Scientist: The target is a lactoylglutathione lyase-like lyase from Spirochaeta thermophila, possibly one domain of it. The site spans a proline-rich loop, neighboring strands and part of a helix.

The target sequence is: MSIFDTFEIAQVAFIVRDIEKSARAWAALLGVDPPEPVITGPQEEAHTLYRGSPTPARARLAFIPAGQVTVELIEPDEHPSIWREFLDEGGEGLHHLGVYVKDLPQRARRIEALGFPLVQQGDYPGGRYAYMDTRSLLGVMLELLENF

The starting binder is this antibody Fv: VH: QVQLQQSDAELVKPGASVKISCKASGYIFTLYPIHWAKQKPEQGLEWIGYIFLKLGSIKYNEKFKGKATLTADKSSSTAYMQLNSLTSEDSAVYFCKRGRTDHWGQGTTLTVSS VL: DIQMTQSPASLSVSVGETVTITCRASENIKDQIAWYQQKQGKSPQLLVYAASILSDGVPSRFSGSGSGTQYSLKINSLQSEDFGSYYCQHYKRLPYTFGGGTRLEIK

This is the structural model for those sequences.
């Protein structure tokens, strides 16, 4: 039984230092209207766990349509998170590919059983996410997304 | 071509509620926030809030919490703003707007009169 | 909340003149400001965003400038179609407040 019912990459996400500048650059290059960055929920709404520990970390997110996938831009705040860790360790760059799943906890446990740890999880209105650190074998992190 | 088409003008009595619609077309509805603004005659603009379906994010100017309720229907690409417990201070033109781009609805005039 | 103080409240000027409208923010908004034009009975239209970037299709006689807390919209060589109201709005953090507006009347 495969881990994914249907594997379809929905999002390609980048960590950036200045989302206002990056969003404009991406939109201009792709010939689309500039997106509006929007901040994630606070800890009491998002329940963010970073490497097993609660964090107040938030990020500004922008979304740009790019054909069959959506480009996501992420500007982290200064608090501990997998986003801030990435930026501090290696600078701006491609962070993850996002895929939608059903029963995210079960899928995450199966991916962990293959040796890929869950490194951050959280909630958003109407759904949840988890980052699986698949970099050692896939070259990129995988984000599981589940909309209720 | 991006378009935002708002519902027709409303004349209502104090204490009632009204629901203004904003139908979007020409773009991927979920990927841009829909903002709402209020403009009283001969006065400036006030930001009410936004709804952003991609993130499930709904935010309000504190002044409008309890007065305005923002919803949206992905399948019809339509955003809604409900205004409750109407008073004469709610008489205004209300606009929807897609994000920070130049894509405003035509406005909906609300008149609250006794 | 961030307050946007816009001035002047109104202007009466002739075609061909240069006009400057200012907005002062109550705190540093890091260029996260837009300028709108609103003609009588119409919806606002975006002129400038990010302090200085002209929206697509806006004539080059319009320009935005400033940084920190002080921002301006300049109209060089005013045309008859430029009359109406002008508004600034910041988008630094919620709520996204507007300036009080400037009514531009052409003599």
């Amino acid at each position: 039984m495969s881990i994914f019912d249907t594997f379809e990459i929905a999002q390609v996400a980048f960590i950036v230092r200045d989302i206002e500048k990056s969003a404009r650059a991406w939109a201009a290059l792709l010939g689309v209207d500039p997106p509006e960055p929007v901040i994630t929920g606070p800890q009491e709404e998002a329940h963010t766990l970073y490497r097993g520990s609660p964090t107040p970390a938030r990020a500004r997110l922008a979304f740009i349509p790019a054909g069959q996938v959506t480009v996501e831009l992420i500007e982290p705040d200064e608090h501990p998170s997998i986003w801030r860790e990435f930026l501090d360790e290696g600078g701006e760059g491609l962070h993850h590919l996002g895929v939608y799943v059903k029963d995210l906890p079960q899928r995450a446990r199966r991916i962990e059983a293959l040796g890929f740890p869950l490194v951050q999880q959280g909630d958003y209105p109407g759904g949840r996410y988890a980052y699986m650190d698949t970099r050692s074998l896939l070259g990129v992190m995988l984000e599981l997304l589940e909309n209720f | 071509q991006v378009q935002l088409q708002q519902s027709d003008a409303e004349l209502v009595k104090p204490g009632a509620s009204v629901k203004i619609s904003c139908k979007a077309s020409g773009y991927i509805f979920t990927l841009y926030p829909i903002h709402w603004a209020k403009q009283k005659p001969e006065q400036g603009l006030e930001w009410i809030g936004y709804i952003f379906l991609k993130l499930g994010s709904i935010k309000y100017n504190e002044k409008f919490k309890g007065k305005a309720t923002l919803t949206a229907d992905k399948s019809s690409s339509t955003a809604y703003m409900q205004l409750n417990s109407l008073t004469s201070e709610d008489s205004a033109v209300y606009f929807c707007k897609r994000g920070r781009t130049d894509h405003w609805g035509q406005g909906t005039t609300l008149t609250v009169s006794s | 909340d961030i307050q946007m103080t816009q001035s002047p409240a109104s202007l009466s000027v002739s075609v061909g003149e240069t006009v400057t409208i200012t907005c002062r923010a109550s705190e540093n908004i890091k260029d996260q400001i837009a300028w709108y034009q609103q003609k009588q009975g119409k919806s606002p239209q975006l002129l400038v965003y990010a302090a200085s970037i002209l929206s697509d299709g806006v004539p080059s006689r319009f320009s935005g400038s400033g940084s920190g807390t002080q921002y301006s919209l300049k109209i060089n060589s005013l045309q008859s179609e430029d009359f109406g109201s002008y508004y600034c709005q910041h988008y630094k953090r919620l709520p996204y407040t507007f300036g009080g507006g400037t009514r531009l009347e052409i003599k």

Colleague: Numbering runs sequentially along each chain. Every structure and outcome here comes from computed predictions of the interface, not from measurement. Each candidate is built on, and compared with, the best design so far, called the parent.

Scientist: Is heavy-chain G56D with light-chain Y49P an upgrade?

Colleague: No, a large predicted downgrade. In the parent, heavy-chain G56 grazes target P125, and light-chain Y49 grazes target R24 and P34. The candidate has no reliable pose. Losing a flexible glycine or putting proline in the framework could strain the backbone.

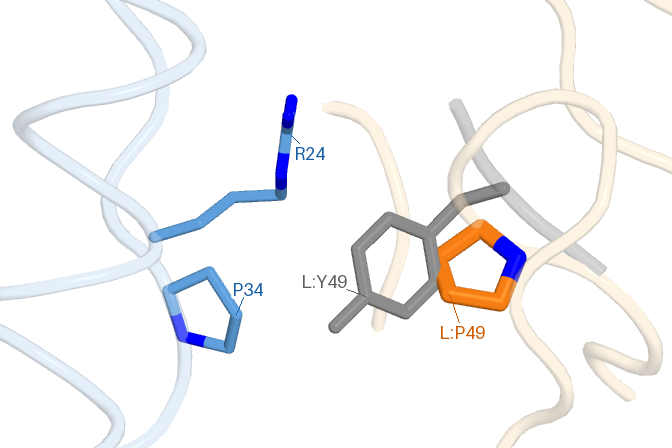
Light-chain Y49P, overlaid on the parent's pose near target R24 and P34, with the old side chain gray, the new orange and target residues blue. In every panel, a dashed line is a polar contact in that particular model; the discussion ignores those that don't recur across predictions.

Scientist: Is the candidate with heavy-chain G56F and light-chain Q32Y a stronger or weaker binder?

Colleague: Much weaker, by prediction, with no dependable placement. Aromatic rings replace that same glycine and a glutamine resting against target E20. Either might crowd the interface.

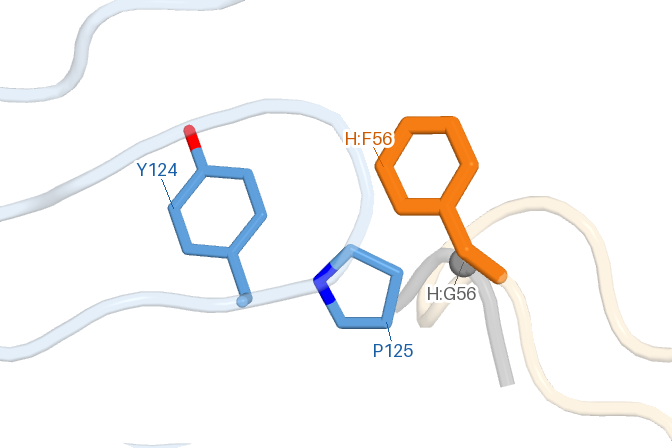
Heavy-chain G56F with target Y124 and P125.

Scientist: With heavy-chain L31S and T101Y, does the antibody bind more tightly?

Colleague: No, predicted binding is far weaker, and the pose is uncertain. The parent's L31 lies against target P65 and T70, and its T101 against target D33. Serine offers less nonpolar surface, while tyrosine may be too large.

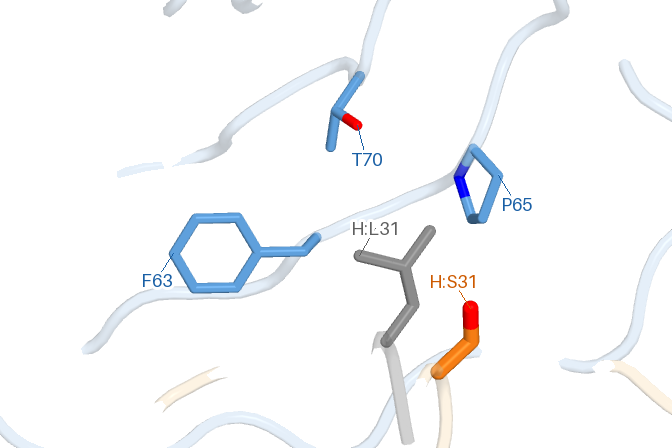
Heavy-chain L31S with target F63, P65 and T70.

Scientist: Would you anticipate poorer binding from heavy-chain Y32G with light-chain Y91V and Y96F?

Colleague: Yes, much poorer binding is anticipated, with no trustworthy pose. Heavy-chain Y32 hydrogen-bonds to the backbone of target D33, which glycine has no side chain to do. Light-chain Y91 and Y96 only brush target E20 and E36, respectively, but their edits may contribute too.

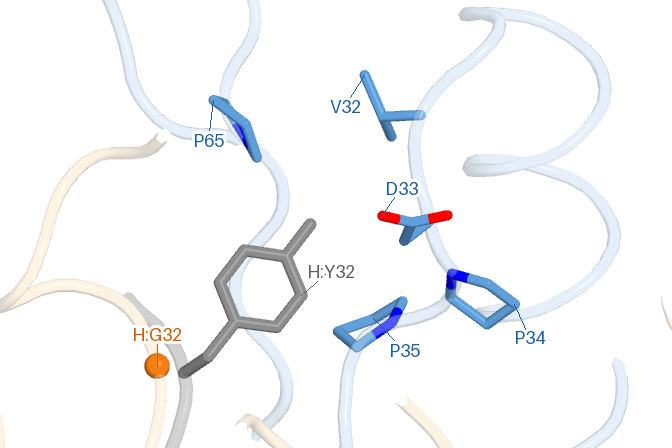
Heavy-chain Y32G, overlaid on the parent's pose near target D33, P34 and P35.

Scientist: Which way do heavy-chain R100Y and light-chain Y91A shift affinity?

Colleague: Sharply downward, in the prediction. Heavy-chain R100 forms a salt bridge with target E20 and leans on target E36. Tyrosine cannot supply that charge, and alanine removes a light-chain ring near E20. Both are plausible costs, though the new contacts are unresolved.

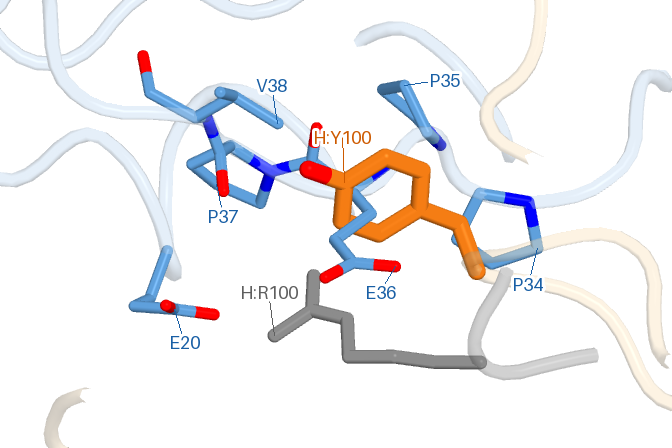
Heavy-chain R100Y, overlaid on the parent's pose near target E20 and E36.

Scientist: Are heavy-chain Y32W and light-chain S55A likely to harm binding?

Colleague: No, they are predicted to help, and this candidate becomes the parent. Tryptophan trades the tyrosine's hydrogen bond for packing along target D33, P34 and P35, while heavy-chain L31 loses target T70. Aromatic faces suit proline rings, which may explain the gain. Light-chain position 55 has no lasting target contact either way, though an indirect effect is possible.

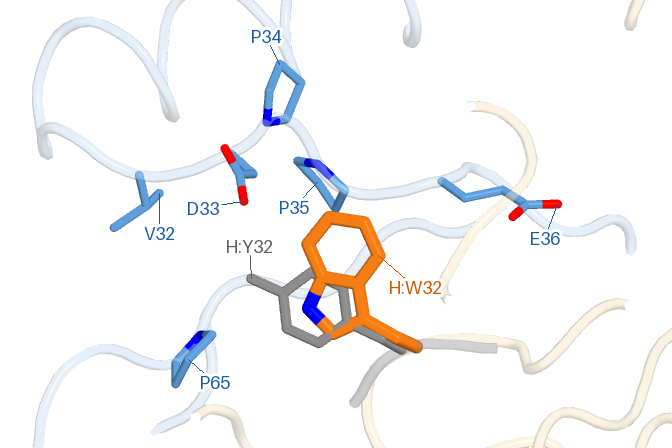
Heavy-chain Y32W with target D33, P34 and P35.

Scientist: Is heavy-chain L31Y with H35Y an upgrade?

Colleague: No, a steep computed downgrade, without a credible pose. The parent's L31 now sits against target F63 and P65, and its H35 hydrogen-bonds to target E36. Two larger rings may not fit those spaces.

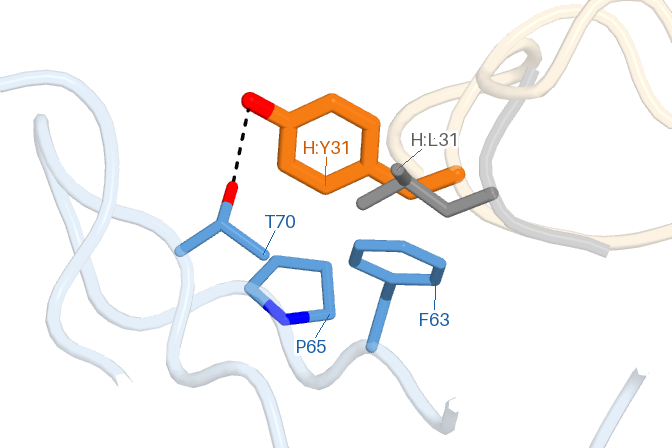
Heavy-chain L31Y with target F63, P65 and T70.

Scientist: Stronger or weaker with heavy-chain W32F and F52I, plus light-chain Q32S?

Colleague: Far weaker, as modelled, and the placement is unreliable. Heavy-chain W32 covers the target's prolines, and F52 meets target V38 and F63, so shrinking both plausibly thins the nonpolar contact. Light-chain Q32 only skims target E20 and R60.

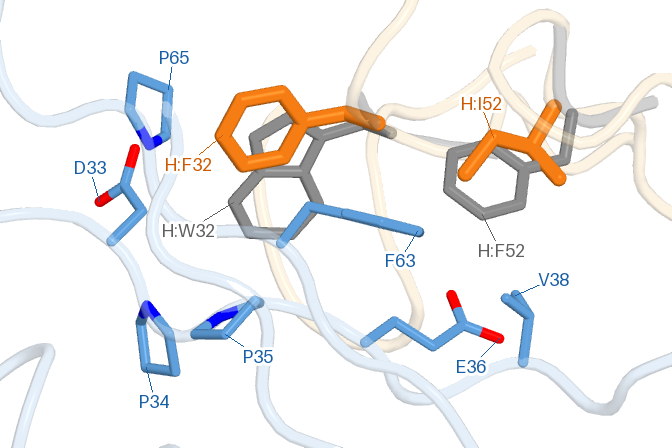
Heavy-chain W32F and F52I with target P34, P35, V38 and F63.

Scientist: Does the candidate with heavy-chain W32Y and R100S bind more tightly?

Colleague: No, binding is expected to be much weaker, and no clear pose emerges. Tyrosine replaces the broader tryptophan, but the starting design docks with tyrosine there. That casts suspicion on losing the arginine, with its salt bridge to target E20 and backbone hydrogen bond to target E36.

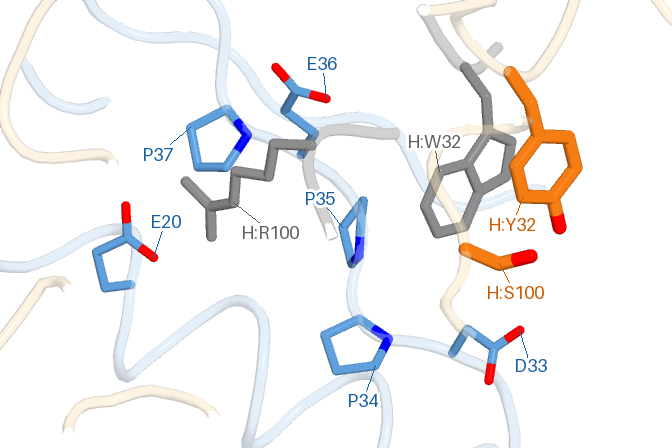
Heavy-chain R100S and W32Y, overlaid on the parent's pose near target E20, D33 and E36.

Scientist: Would you anticipate poorer binding from heavy-chain L53P and S57L with light-chain Q32K?

Colleague: No, better binding is anticipated, and all three carry forward. Heavy-chain S57 only grazes target V38, whereas leucine settles against target T40. Heavy-chain P33 gains target V38, and heavy-chain L55 exchanges target V38 and L61 for Y124. Heavy-chain position 53 still makes no stable contact, and light-chain K32 brushes target E20. Added packing and a proline-stiffened loop could both help, but their effects can't be separated.

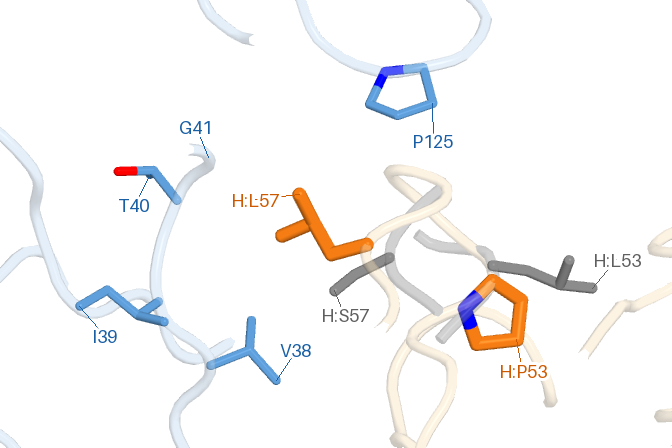
Heavy-chain S57L and L53P with target V38, T40 and P125.

Scientist: Predict the affinity shift for heavy-chain Y50V and G99K with light-chain Y49E.

Colleague: Downward; a large drop is predicted, with no convincing pose. Heavy-chain Y50 rests on target V38, which valine may not reach. Heavy-chain G99 grazes target E36, perhaps leaving little room for lysine. The light-chain edit replaces a ring that only lightly touches the target.

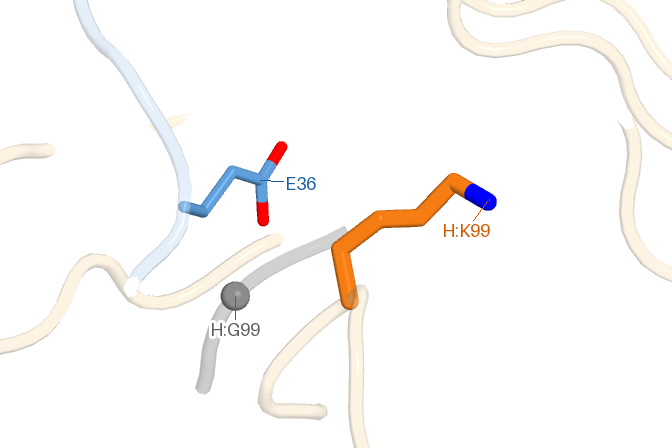
Heavy-chain G99K with target E36.

Scientist: Are heavy-chain P33N and Y50L with light-chain Y49M likely to be harmful?

Colleague: Yes, very harmful, by prediction. Heavy-chain N33 gains a hydrogen bond to target E36, but both edited heavy-chain positions lose target V38, and heavy-chain H35 stops packing against E36. Light-chain M49 makes no lasting contact. The polar gain apparently cannot repay the lost packing.

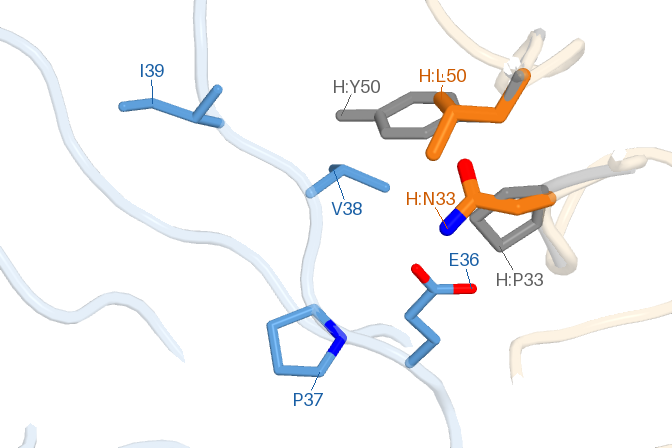
Heavy-chain P33N and Y50L with target E36 and V38.

Scientist: Is light-chain S52D with Y96H an upgrade?

Colleague: No, more of a predicted sidegrade, so the parent stays. Position 52 has no steady contact before or after, and histidine brushes target E36 much as tyrosine does. Heavy-chain L31 regains target T70, without evident benefit.

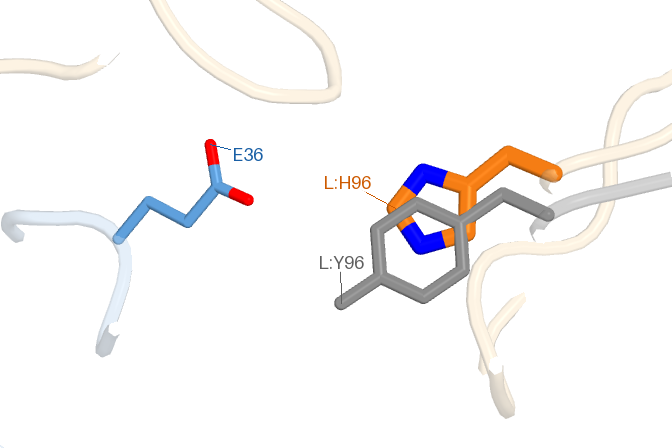
Light-chain Y96H with target E36.

Scientist: Do heavy-chain W32I and L55M make a stronger or weaker binder?

Colleague: A much weaker one, as computed. Methionine keeps target F63 and Y124 and adds L61, and heavy-chain L31 picks up target T70. Isoleucine, however, loses the tryptophan's hold on target D33, P34 and P35, which seems the likelier cost.

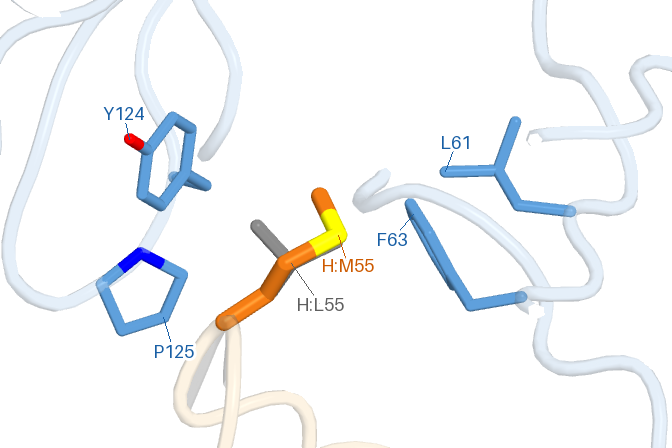
Heavy-chain L55M with target L61, F63 and Y124.

Scientist: Is binding tighter with heavy-chain D102N and light-chain Y96H?

Colleague: Yes, it is predicted to be tighter, making this the parent. Heavy-chain D102 puts a negative charge near target D33, and neutral asparagine probably relieves the repulsion without making a contact. Light-chain H96 still brushes target E36, and heavy-chain L31 regains target T70. Both features also appear in the sidegrade, which points to D102N.

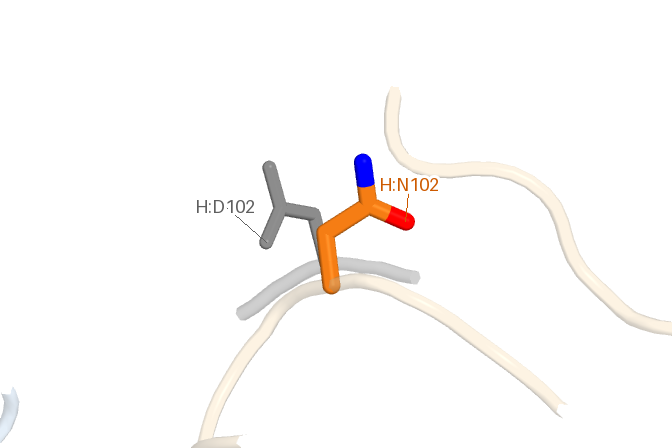
Heavy-chain D102N, with no target residue close enough to draw.

Scientist: Which way does affinity move with heavy-chain K59D, R98Y and G99K?

Colleague: Far downward, in the prediction. Heavy-chain D59 removes a like charge near target R58 but makes only glancing contact. Y98 loses the arginine's salt bridge to target D33, and K99 takes it over. Heavy-chain W32 gains target E36, heavy-chain Y50 hydrogen-bonds to target I39's backbone, and light-chain K32 no longer sits near target R60, while heavy-chain L31 loses target T70. These contacts don't explain so large a drop.

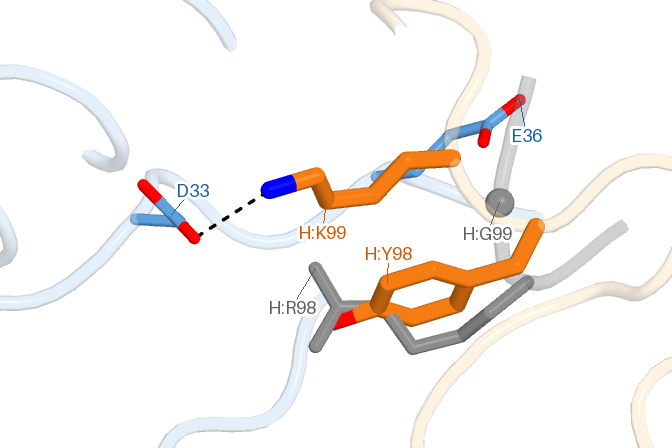
Heavy-chain G99K and R98Y with target D33 and E36.

Scientist: Which design is best overall?

Colleague: The one carrying heavy-chain Y32W, L53P, S57L and D102N with light-chain Q32K, S55A and Y96H. It is predicted to be far better than the start, with a confidently modelled interface.

Its sequence is: VH: QVQLQQSDAELVKPGASVKISCKASGYIFTLWPIHWAKQKPEQGLEWIGYIFPKLGLIKYNEKFKGKATLTADKSSSTAYMQLNSLTSEDSAVYFCKRGRTNHWGQGTTLTVSS VL: DIQMTQSPASLSVSVGETVTITCRASENIKDKIAWYQQKQGKSPQLLVYAASILADGVPSRFSGSGSGTQYSLKINSLQSEDFGSYYCQHYKRLPHTFGGGTRLEIK

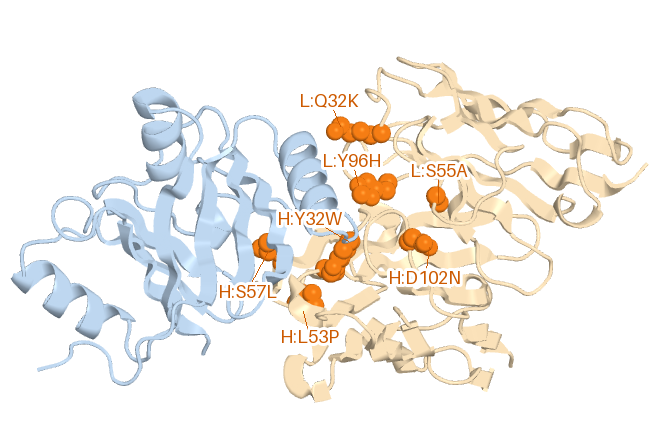
The final complex, with the target pale blue, the binder pale orange and side chains that differ from the start as orange spheres.

Scientist: So what does this target want from a binder?

Colleague: The predictions favor an interface carried by the heavy chain. For packing, they favor tryptophan at 32 over target P34 and P35, proline at 33 and aromatics at 50 and 52 around target V38, and leucines at 31 and 55 by target F63. For polar contacts, they favor heavy-chain R98 and R100 opposite target D33 and E20, with H35 hydrogen-bonding to target E36. Heavy-chain K54, never varied, bonds to target Q11 and Y100. A neutral side chain at heavy-chain 102 appears preferable to an acidic one.

They disfavor candidates that shrink those aromatics, remove either arginine, or replace heavy-chain G56 or G99. Those edits all come with others, so each warning is an inference from combinations.